Interviewer: The target is an outer membrane protein from Vibrio: MKNRVFAALFSSSIALFTFPSFAESGFEVTAIADAWVAKTDYKHDADVILSSDRDTKFTGSLALKHDISYVPDFRIRFSPVEMEYISFNKTDFTFYYDLIEHELLHFDAGLTLSQYSSGVYSNPVDPTQDFSKLLFSWYANAAITVPDTNLDIIGEFDFGNSDGDKTADVTAGMRYRFELDKADVAIRAGYRVMDYRFNLFSGPSDTYLTHGAFVGLEVGF

The starting minibinder is: NRRMRRDGDFFFDVAMDFFFRLIFSILRVIRRLRRHGGSSDDRERRERRIFRELIRELLEGLVEFMRAFERYEREIEREIERRR

Modelled complex:
């Protein structure tokens, strides 16, 4: 059941990204690639606390904006998290609307479906276990321009709390825009935090926190 | 398994609460400014002042966000040392 819904959403998303020259047809495509220097912390009822070494993860996203009435915009984001105590590939499918579009302020909101695939976790309390989850989150994204500059403060948020699963995926930072002839290019930098407590974990208060600084490139067409 | 201890890190809840309060405050201010009439010069000056205030608040929030992780990391380090 979940796999069929996921496959349908994924197939629809792929179709949207197969068109060339999206700007000519009233579409805008934004691609982001980040290098994220992250570590994972584990806590089990405050009895056992483990921290990984830092490791660089490469994450990316594609967003499609359009001017079609009543149809939401779309983002897909891929975040591989292969860490010492927990590993998974996180694919986020976001459907959102522009709620505020102002010269100096963009604010988007919607929902995200997050697929955690190829998951494996272990810790001193739990034996090694495989997992896969599809979770719902509320999405928000804000960009605020410092007046008279090409500098933006950016924030991206996904929050979920359902069926014993509690998650947050929060990005905060800055973005500097360069004006180029054929594309909008920006460098981004900041901090990203994934905080997750899955109902699979033995302790009801067990959490993993994956967090670190990132730098990245954003290209708009 | 303590509900208050489960939320004892509070980082997730604090960050989410701060985010929602800030976003709603920004939305209210922007909506009121867009509906308010006046000369274009007065409107532009008011908008610039408000966005500068919003930028300052967001930068302060980013700093507090980073400080919250520093506090969390120190708490984890103390707990690990205490167990050794």
């Amino acid at each position: 059941m979940k796999n069929r819904v996921f496959a349908a959403l994924f197939s629809s998303s792929i179709a949207l990204f197969t068109f060339p020259s999206f700007a000519e047809s009233g579409f805008e495509v934004t691609a982001i690639a980040d290098a994220w220097v992250a570590k994972t912390d584990y806590k089990h009822d405050a009895d056992v606390i483990l921290s990984s070494d830092r490791d660089t993860k490469f994450t990316g996203s594609l967003a499609l904006k359009h001017d079609i009435s009543y149809v939401p915009d779309f983002r897909i984001r891929f975040s591989p998290v292969e860490m010492e105590y927990i590993s998974f590939n996180k694919t986020d499918f976001t459907f959102y609307y522009d709620l505020i579009e102002h010269e100096l302020l963009h604010f988007d909101a919607g929902l995200t479906l997050s697929q955690y695939s190829s998951g494996v976790y272990s810790n001193p309390v739990d034996p090694t276990q495989d997992f896969s989850k599809l979770l719902f989150s509320w999405y928000a994204n804000a960009a605020i321009t410092v007046p008279d500059t090409n500098l933006d403060i950016i924030g991206e948020f996904d929050f979920g709390n359902s069926d014993g699963d509690k998650t947050a995926d929060v990005t905060a930072g800055m973005r500097y825009r360069f004006e180029l002839d054929k594309a909008d290019v920006a460098i981004r930098a900041g901090y990203r935090v994934m905080d997750y407590r899955f109902n699979l974990f033995s302790g009801p208060s067990d959490t993993y926190l994956t967090h670190g600084a990132f730098v990245g490139l954003e290209v708009g067409f | 398994n303590r509900r208050m201890r489960r939320d004892g890190d509070f980082f997730f809840d604090v960050a989410m609460d701060f985010f929602f309060r800030l976003i709603f405050s920004i939305l209210r201010v922007i909506r009121r400014l867009r509906r308010h009439g006046g000369s274009s010069d007065d409107r532009e000056r008011r908008e610039r002042r408000i966005f500068r205030e919003l930028i300052r608040e967001l930068l302060e929030g980013l700093v507090e966000f980073m400080r919250a992780f520093e506090r969390y990391e120190r708490e984890i380090e103390r707990e690990i040392e205490r167990r050794r």

Designer: All structures and binding effects here are computed, not measured, and may be mistaken.

Interviewer: What does D7I/I23R do to the binder?

Designer: Loop residue D7 has no stable partner, while I23 rests on target F107. The pair is predicted to diminish binding, and no reliable pose emerges. Arginine may be unwelcome beside that hydrophobic ring, but neither substitution is isolated.

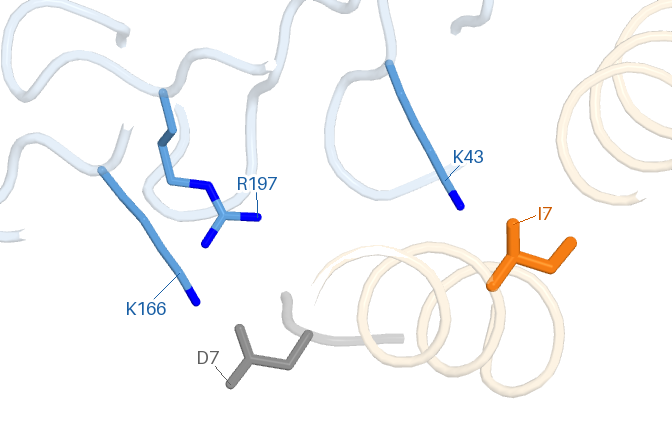
D7I, overlaid on the earlier pose, with the old side chain gray, the new one orange and target K43, K166 and R197 blue. Here and below, any dashes link polar atoms that lie close in one sampled model; the description keeps to bonds found in a majority of the models.

Interviewer: And I55V, in helix 3?

Designer: I55 sits against target I144, V146 and I153. Valine is predicted to boost binding greatly, and this candidate becomes the parent, the design later substitutions build on. One carbon smaller, it keeps the V146 and I153 contacts. It may fit this hydrophobic patch more comfortably, though the contacts alone don't explain so large a gain.

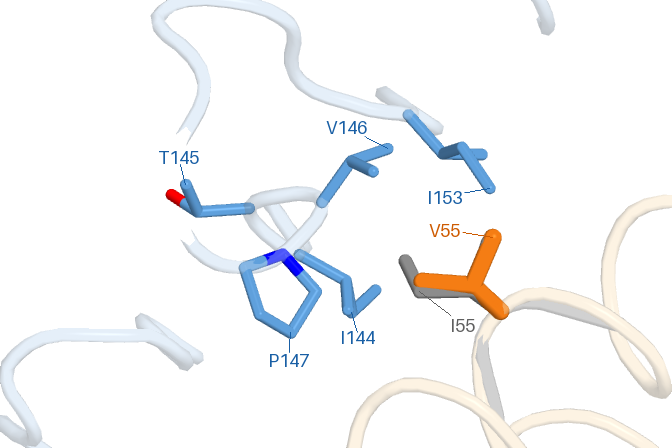
I55V beside target I144, V146 and I153.

Interviewer: What about R5L, in helix 1?

Designer: R5 makes no lasting contact with the target. The substitution is predicted to boost binding and is carried forward. Binder L5 and D7 now form backbone hydrogen bonds to target K43, while binder R6 meets target A46 and binder D9 meets target K166. Leucine seems to help this end of the binder settle.

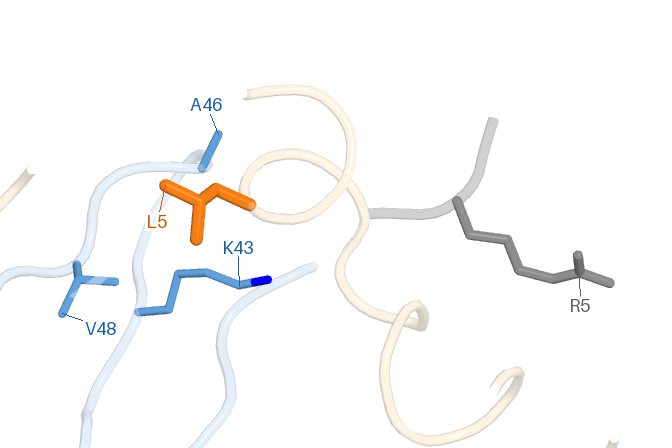
R5L near target K43, A46 and V48, with the old binder overlaid on the new pose.

Interviewer: How does E47A/F65H fare?

Designer: In helix 3, E47 hydrogen-bonds to target H102, and F65 grazes target V170. This candidate is predicted to diminish binding sharply and cannot be placed with confidence. The missing hydrogen bond, a more polar ring on a hydrophobic surface, or both could be responsible.

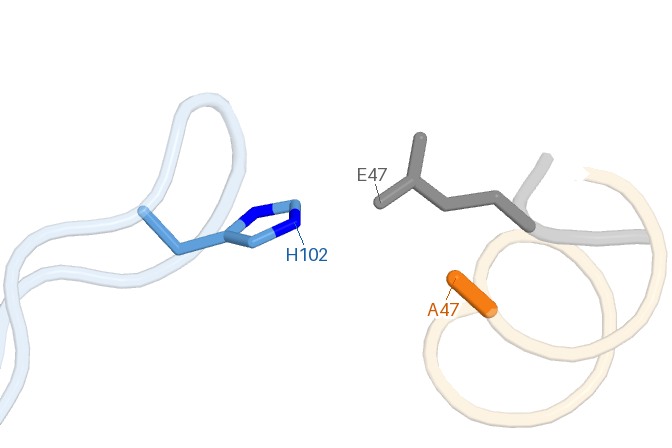
E47A beside target H102.

Interviewer: And R46Y/L62Y, on the same helix?

Designer: R46 has no regular partner, and L62 only brushes target A172. Together the substitutions are predicted to boost binding, so both join the parent. Y62 packs against A172, while Y46 remains unengaged. Binder L5 gains target I49 and binder F18 gains target V170, although binder E47 loses target H102. The larger ring plausibly fills space over the small alanine, but its contribution can't be separated from Y46's.

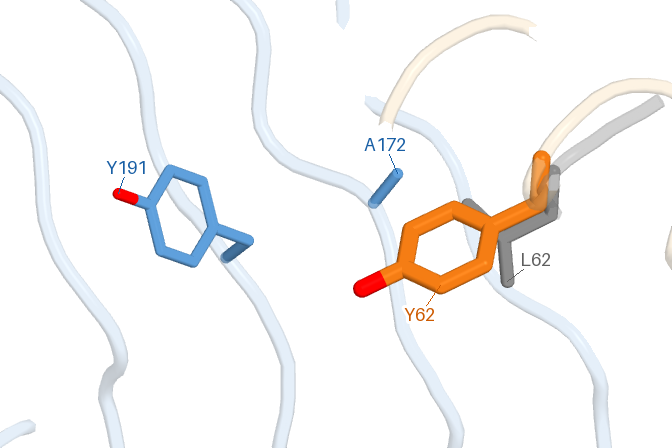
L62Y with target A172 and Y191.

Interviewer: What happens with F12Y, in helix 2?

Designer: F12 lies against target F159, K166 and T167. Predicted binding is essentially unchanged, so the parent stays. Tyrosine keeps those partners and adds target A168, suggesting that the shared ring does the work.

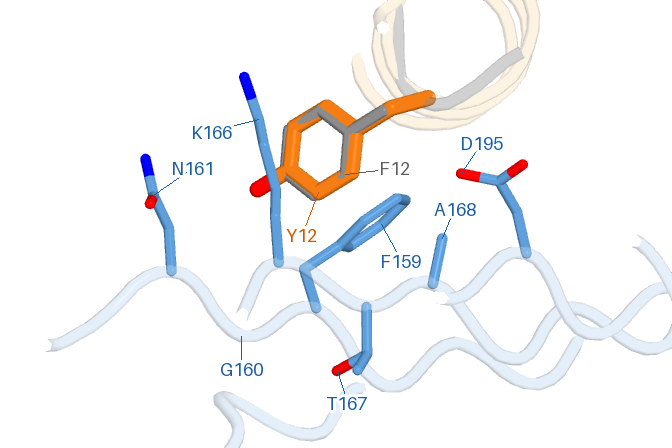
F12Y among target F159, K166, T167 and A168.

Interviewer: What about L5G?

Designer: L5 now touches target A46 and I49, alongside its backbone bond to target K43. Glycine is predicted to diminish binding. Only a faint A46 contact survives, and binder I76 and E79 also lose I49. Less packing and a more flexible backbone probably loosen this region.

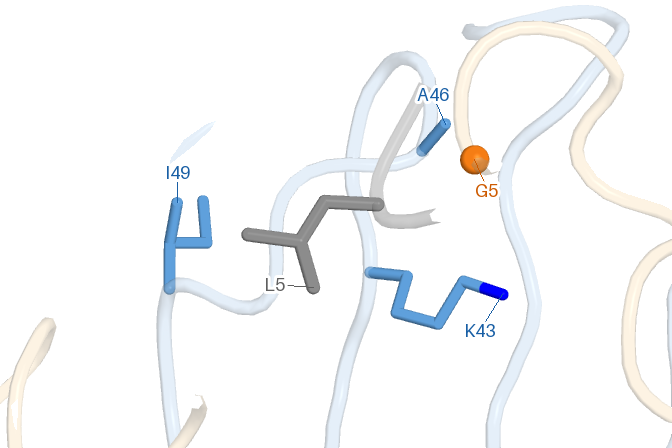
L5G near target K43, A46 and I49.

Interviewer: And the combination F12Y/A15D?

Designer: F12 and A15 both touch target F159. The pair is predicted to leave binding about level and isn't kept. Y12 behaves as before, and D15 adds target A168 and V170 but lies near the negative target D195. Extra contact may be offset by charge repulsion.

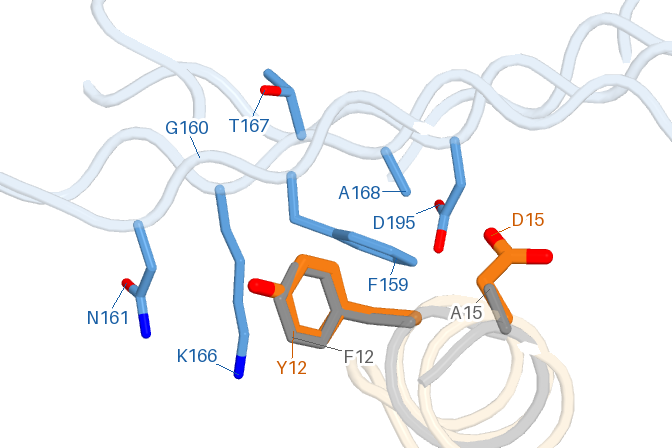
F12Y/A15D with target F159, K166, A168 and D195.

Interviewer: What does L5A do?

Designer: It shortens the leucine that lies on target A46 and I49, and is predicted to diminish binding. Alanine retains the backbone bond to target K43 but loses the packing, and binder F18 slips off target V170 and A172. So that bond appears insufficient without leucine's nonpolar bulk.

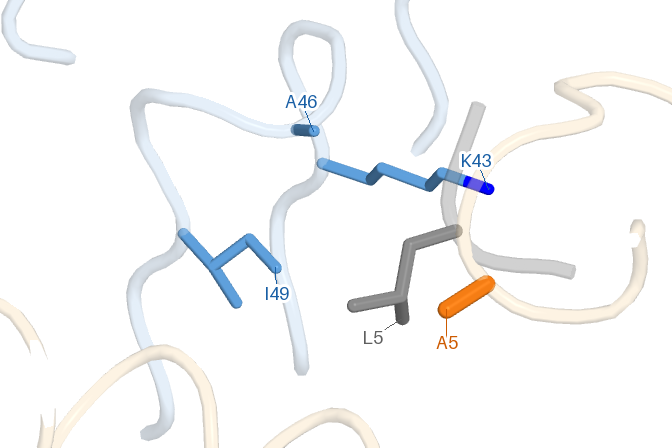
L5A near target K43, A46 and I49.

Interviewer: How about L54I, in helix 3?

Designer: L54 leans on target I144. The swap is predicted to diminish binding severely. Isoleucine hardly reaches I144, binder F18 loses target V170, and binder I30 loses target I100. The two side chains are equal in size, so branching nearer the backbone likely spoils the fit.

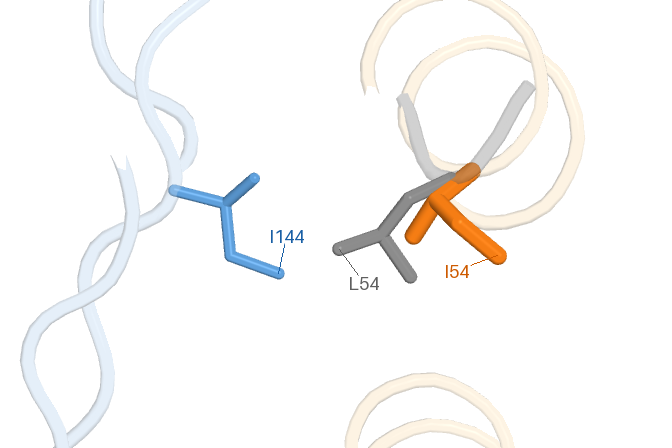
L54I beside target I144.

Interviewer: And G8P, in the loop?

Designer: G8 skims target K43, S205 and T207. Binding is predicted to hold steady, and glycine stays. Proline settles against S205, so the loop apparently accepts a rigid residue without profiting from it.

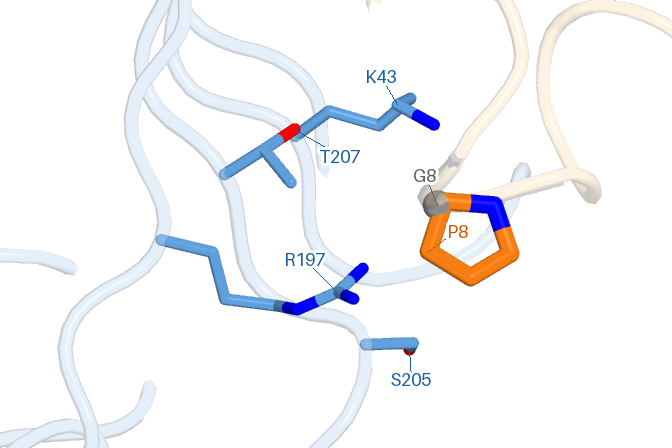
G8P with target K43, S205 and T207.

Interviewer: What comes of F18Y, in helix 2?

Designer: F18 covers target F157, V170 and A172. Little change in binding is predicted, and the parent stands. Tyrosine keeps F157 and A172 but loses V170. Its hydroxyl presumably has little to gain on this nonpolar patch.

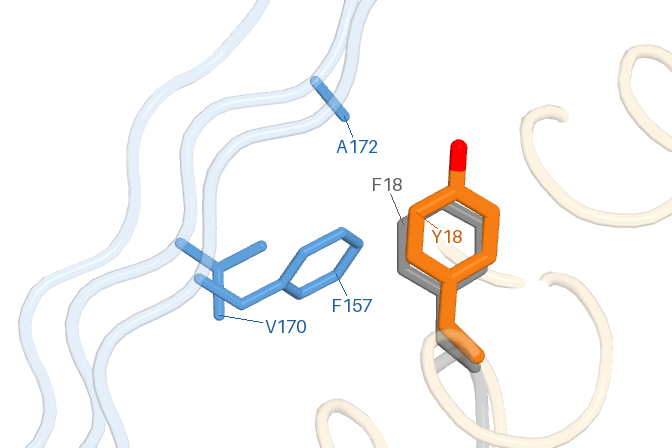
F18Y against target F157, V170 and A172.

Interviewer: What about L5W/L33N?

Designer: L5 has its contacts with target K43, A46 and I49, while L33 lightly touches target H102. This candidate is predicted to diminish binding greatly, with no dependable pose to inspect. Tryptophan could be too bulky, or asparagine could destabilize helix 2, but the effects can't be separated.

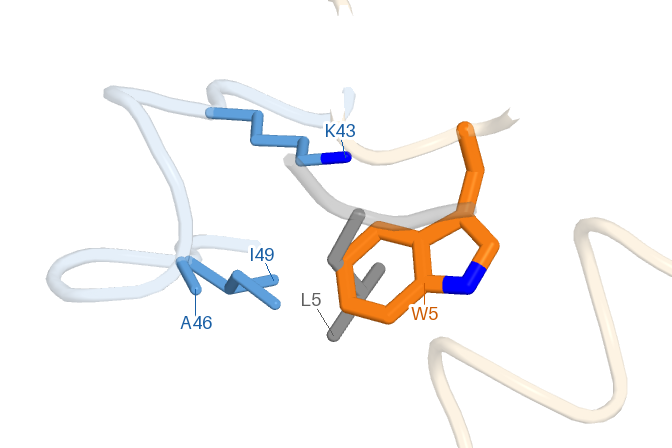
L5W near target K43, A46 and I49.

Interviewer: And R6K, in helix 1?

Designer: R6 makes glancing contact with target D45 and A46. The substitution is predicted to be roughly neutral and isn't adopted. Lysine rests on A46, and binder R2 gains a salt bridge to target D47. Either positive side chain seems acceptable beside this acidic stretch.

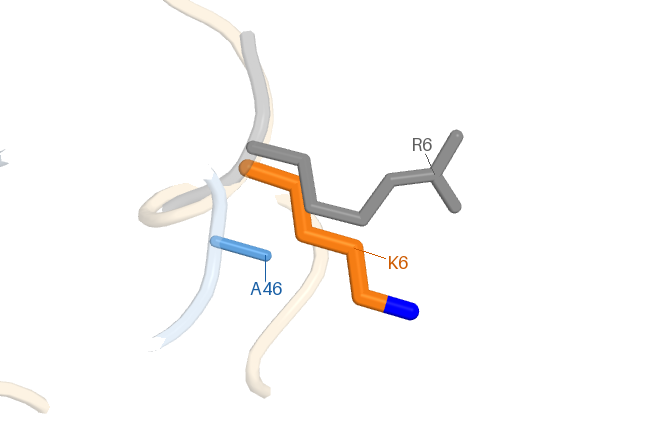
R6K beside target A46.

Interviewer: What does E73M do, in helix 3?

Designer: E73 forms a salt bridge with target K39 and a hydrogen bond to target H211, though it sits near the negative target D41. Methionine is predicted to diminish binding steeply. It lies against target L209 and H211, but both polar links vanish and the binder shifts. Those links probably hold the helix in place, outweighing any repulsion from D41.

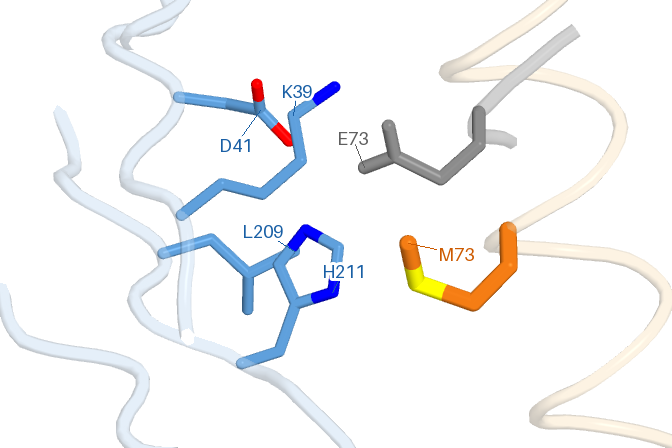
E73M among target K39, D41, L209 and H211.

Interviewer: And F69M/I76K?

Designer: F69 contacts target Y191, L209 and H211, and I76 contacts target D41 and I49. Predicted binding stays much the same, so neither substitution is kept. M69 trades L209 for target V193, and K76 adds a salt bridge to D41 and a hydrogen bond to target S51. However, K76 approaches the positive target K39, and binder L5 loses its bond to target K43. The gains and costs may cancel.

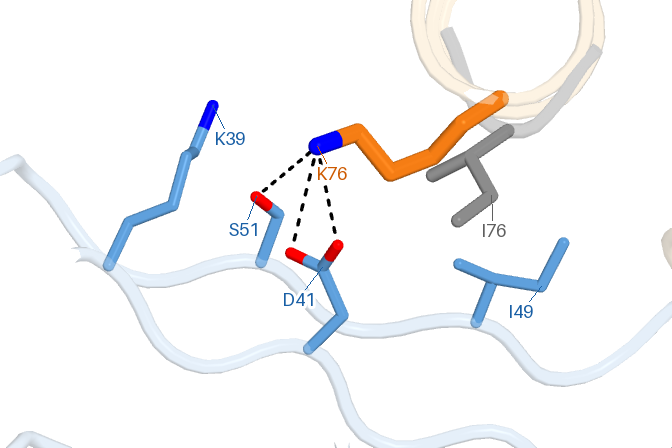
I76K with target K39, D41, I49 and S51.

Interviewer: Which design comes out best overall?

Designer: The one carrying R5L/R46Y/I55V/L62Y, a combination predicted to boost binding greatly over the start, with a confidently modelled interface. Its sequence is: NRRMLRDGDFFFDVAMDFFFRLIFSILRVIRRLRRHGGSSDDRERYERRIFRELVRELLEGYVEFMRAFERYEREIEREIERRR

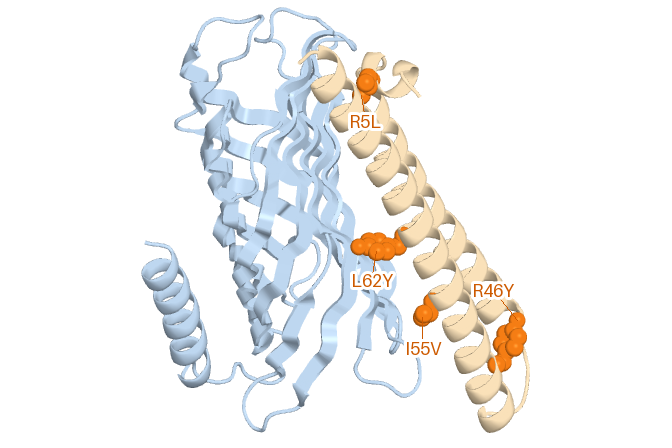
The whole final complex, with the target pale blue, the binder pale orange and side chains that differ from the start as orange spheres.

Interviewer: What does this target want from a binder?

Designer: The predictions favor closely fitted hydrophobic side chains along the target's strands. In binder helix 2, aromatic rings at 12, 18 and 19 cover the area around target F157 and F159, with tyrosine tolerated at 12 and 18. In helix 3, exact shape matters: leucine at 54 and valine at 55 suit the patch formed by target I144, V146 and I153. Tyrosine at binder 62, over target A172, is favored at least when paired with tyrosine at 46.

Near the target's charged residues, the predictions favor leucine at binder 5, against target A46 and I49, and glutamate at binder 73, linking target K39 and H211. They argue against shrinking binder residue 5, placing isoleucine at 54 or 55, or trading the polar links at 73 for nonpolar packing. Polar replacements at binder 23, 33 and 65 also look risky, though each appears only alongside another substitution.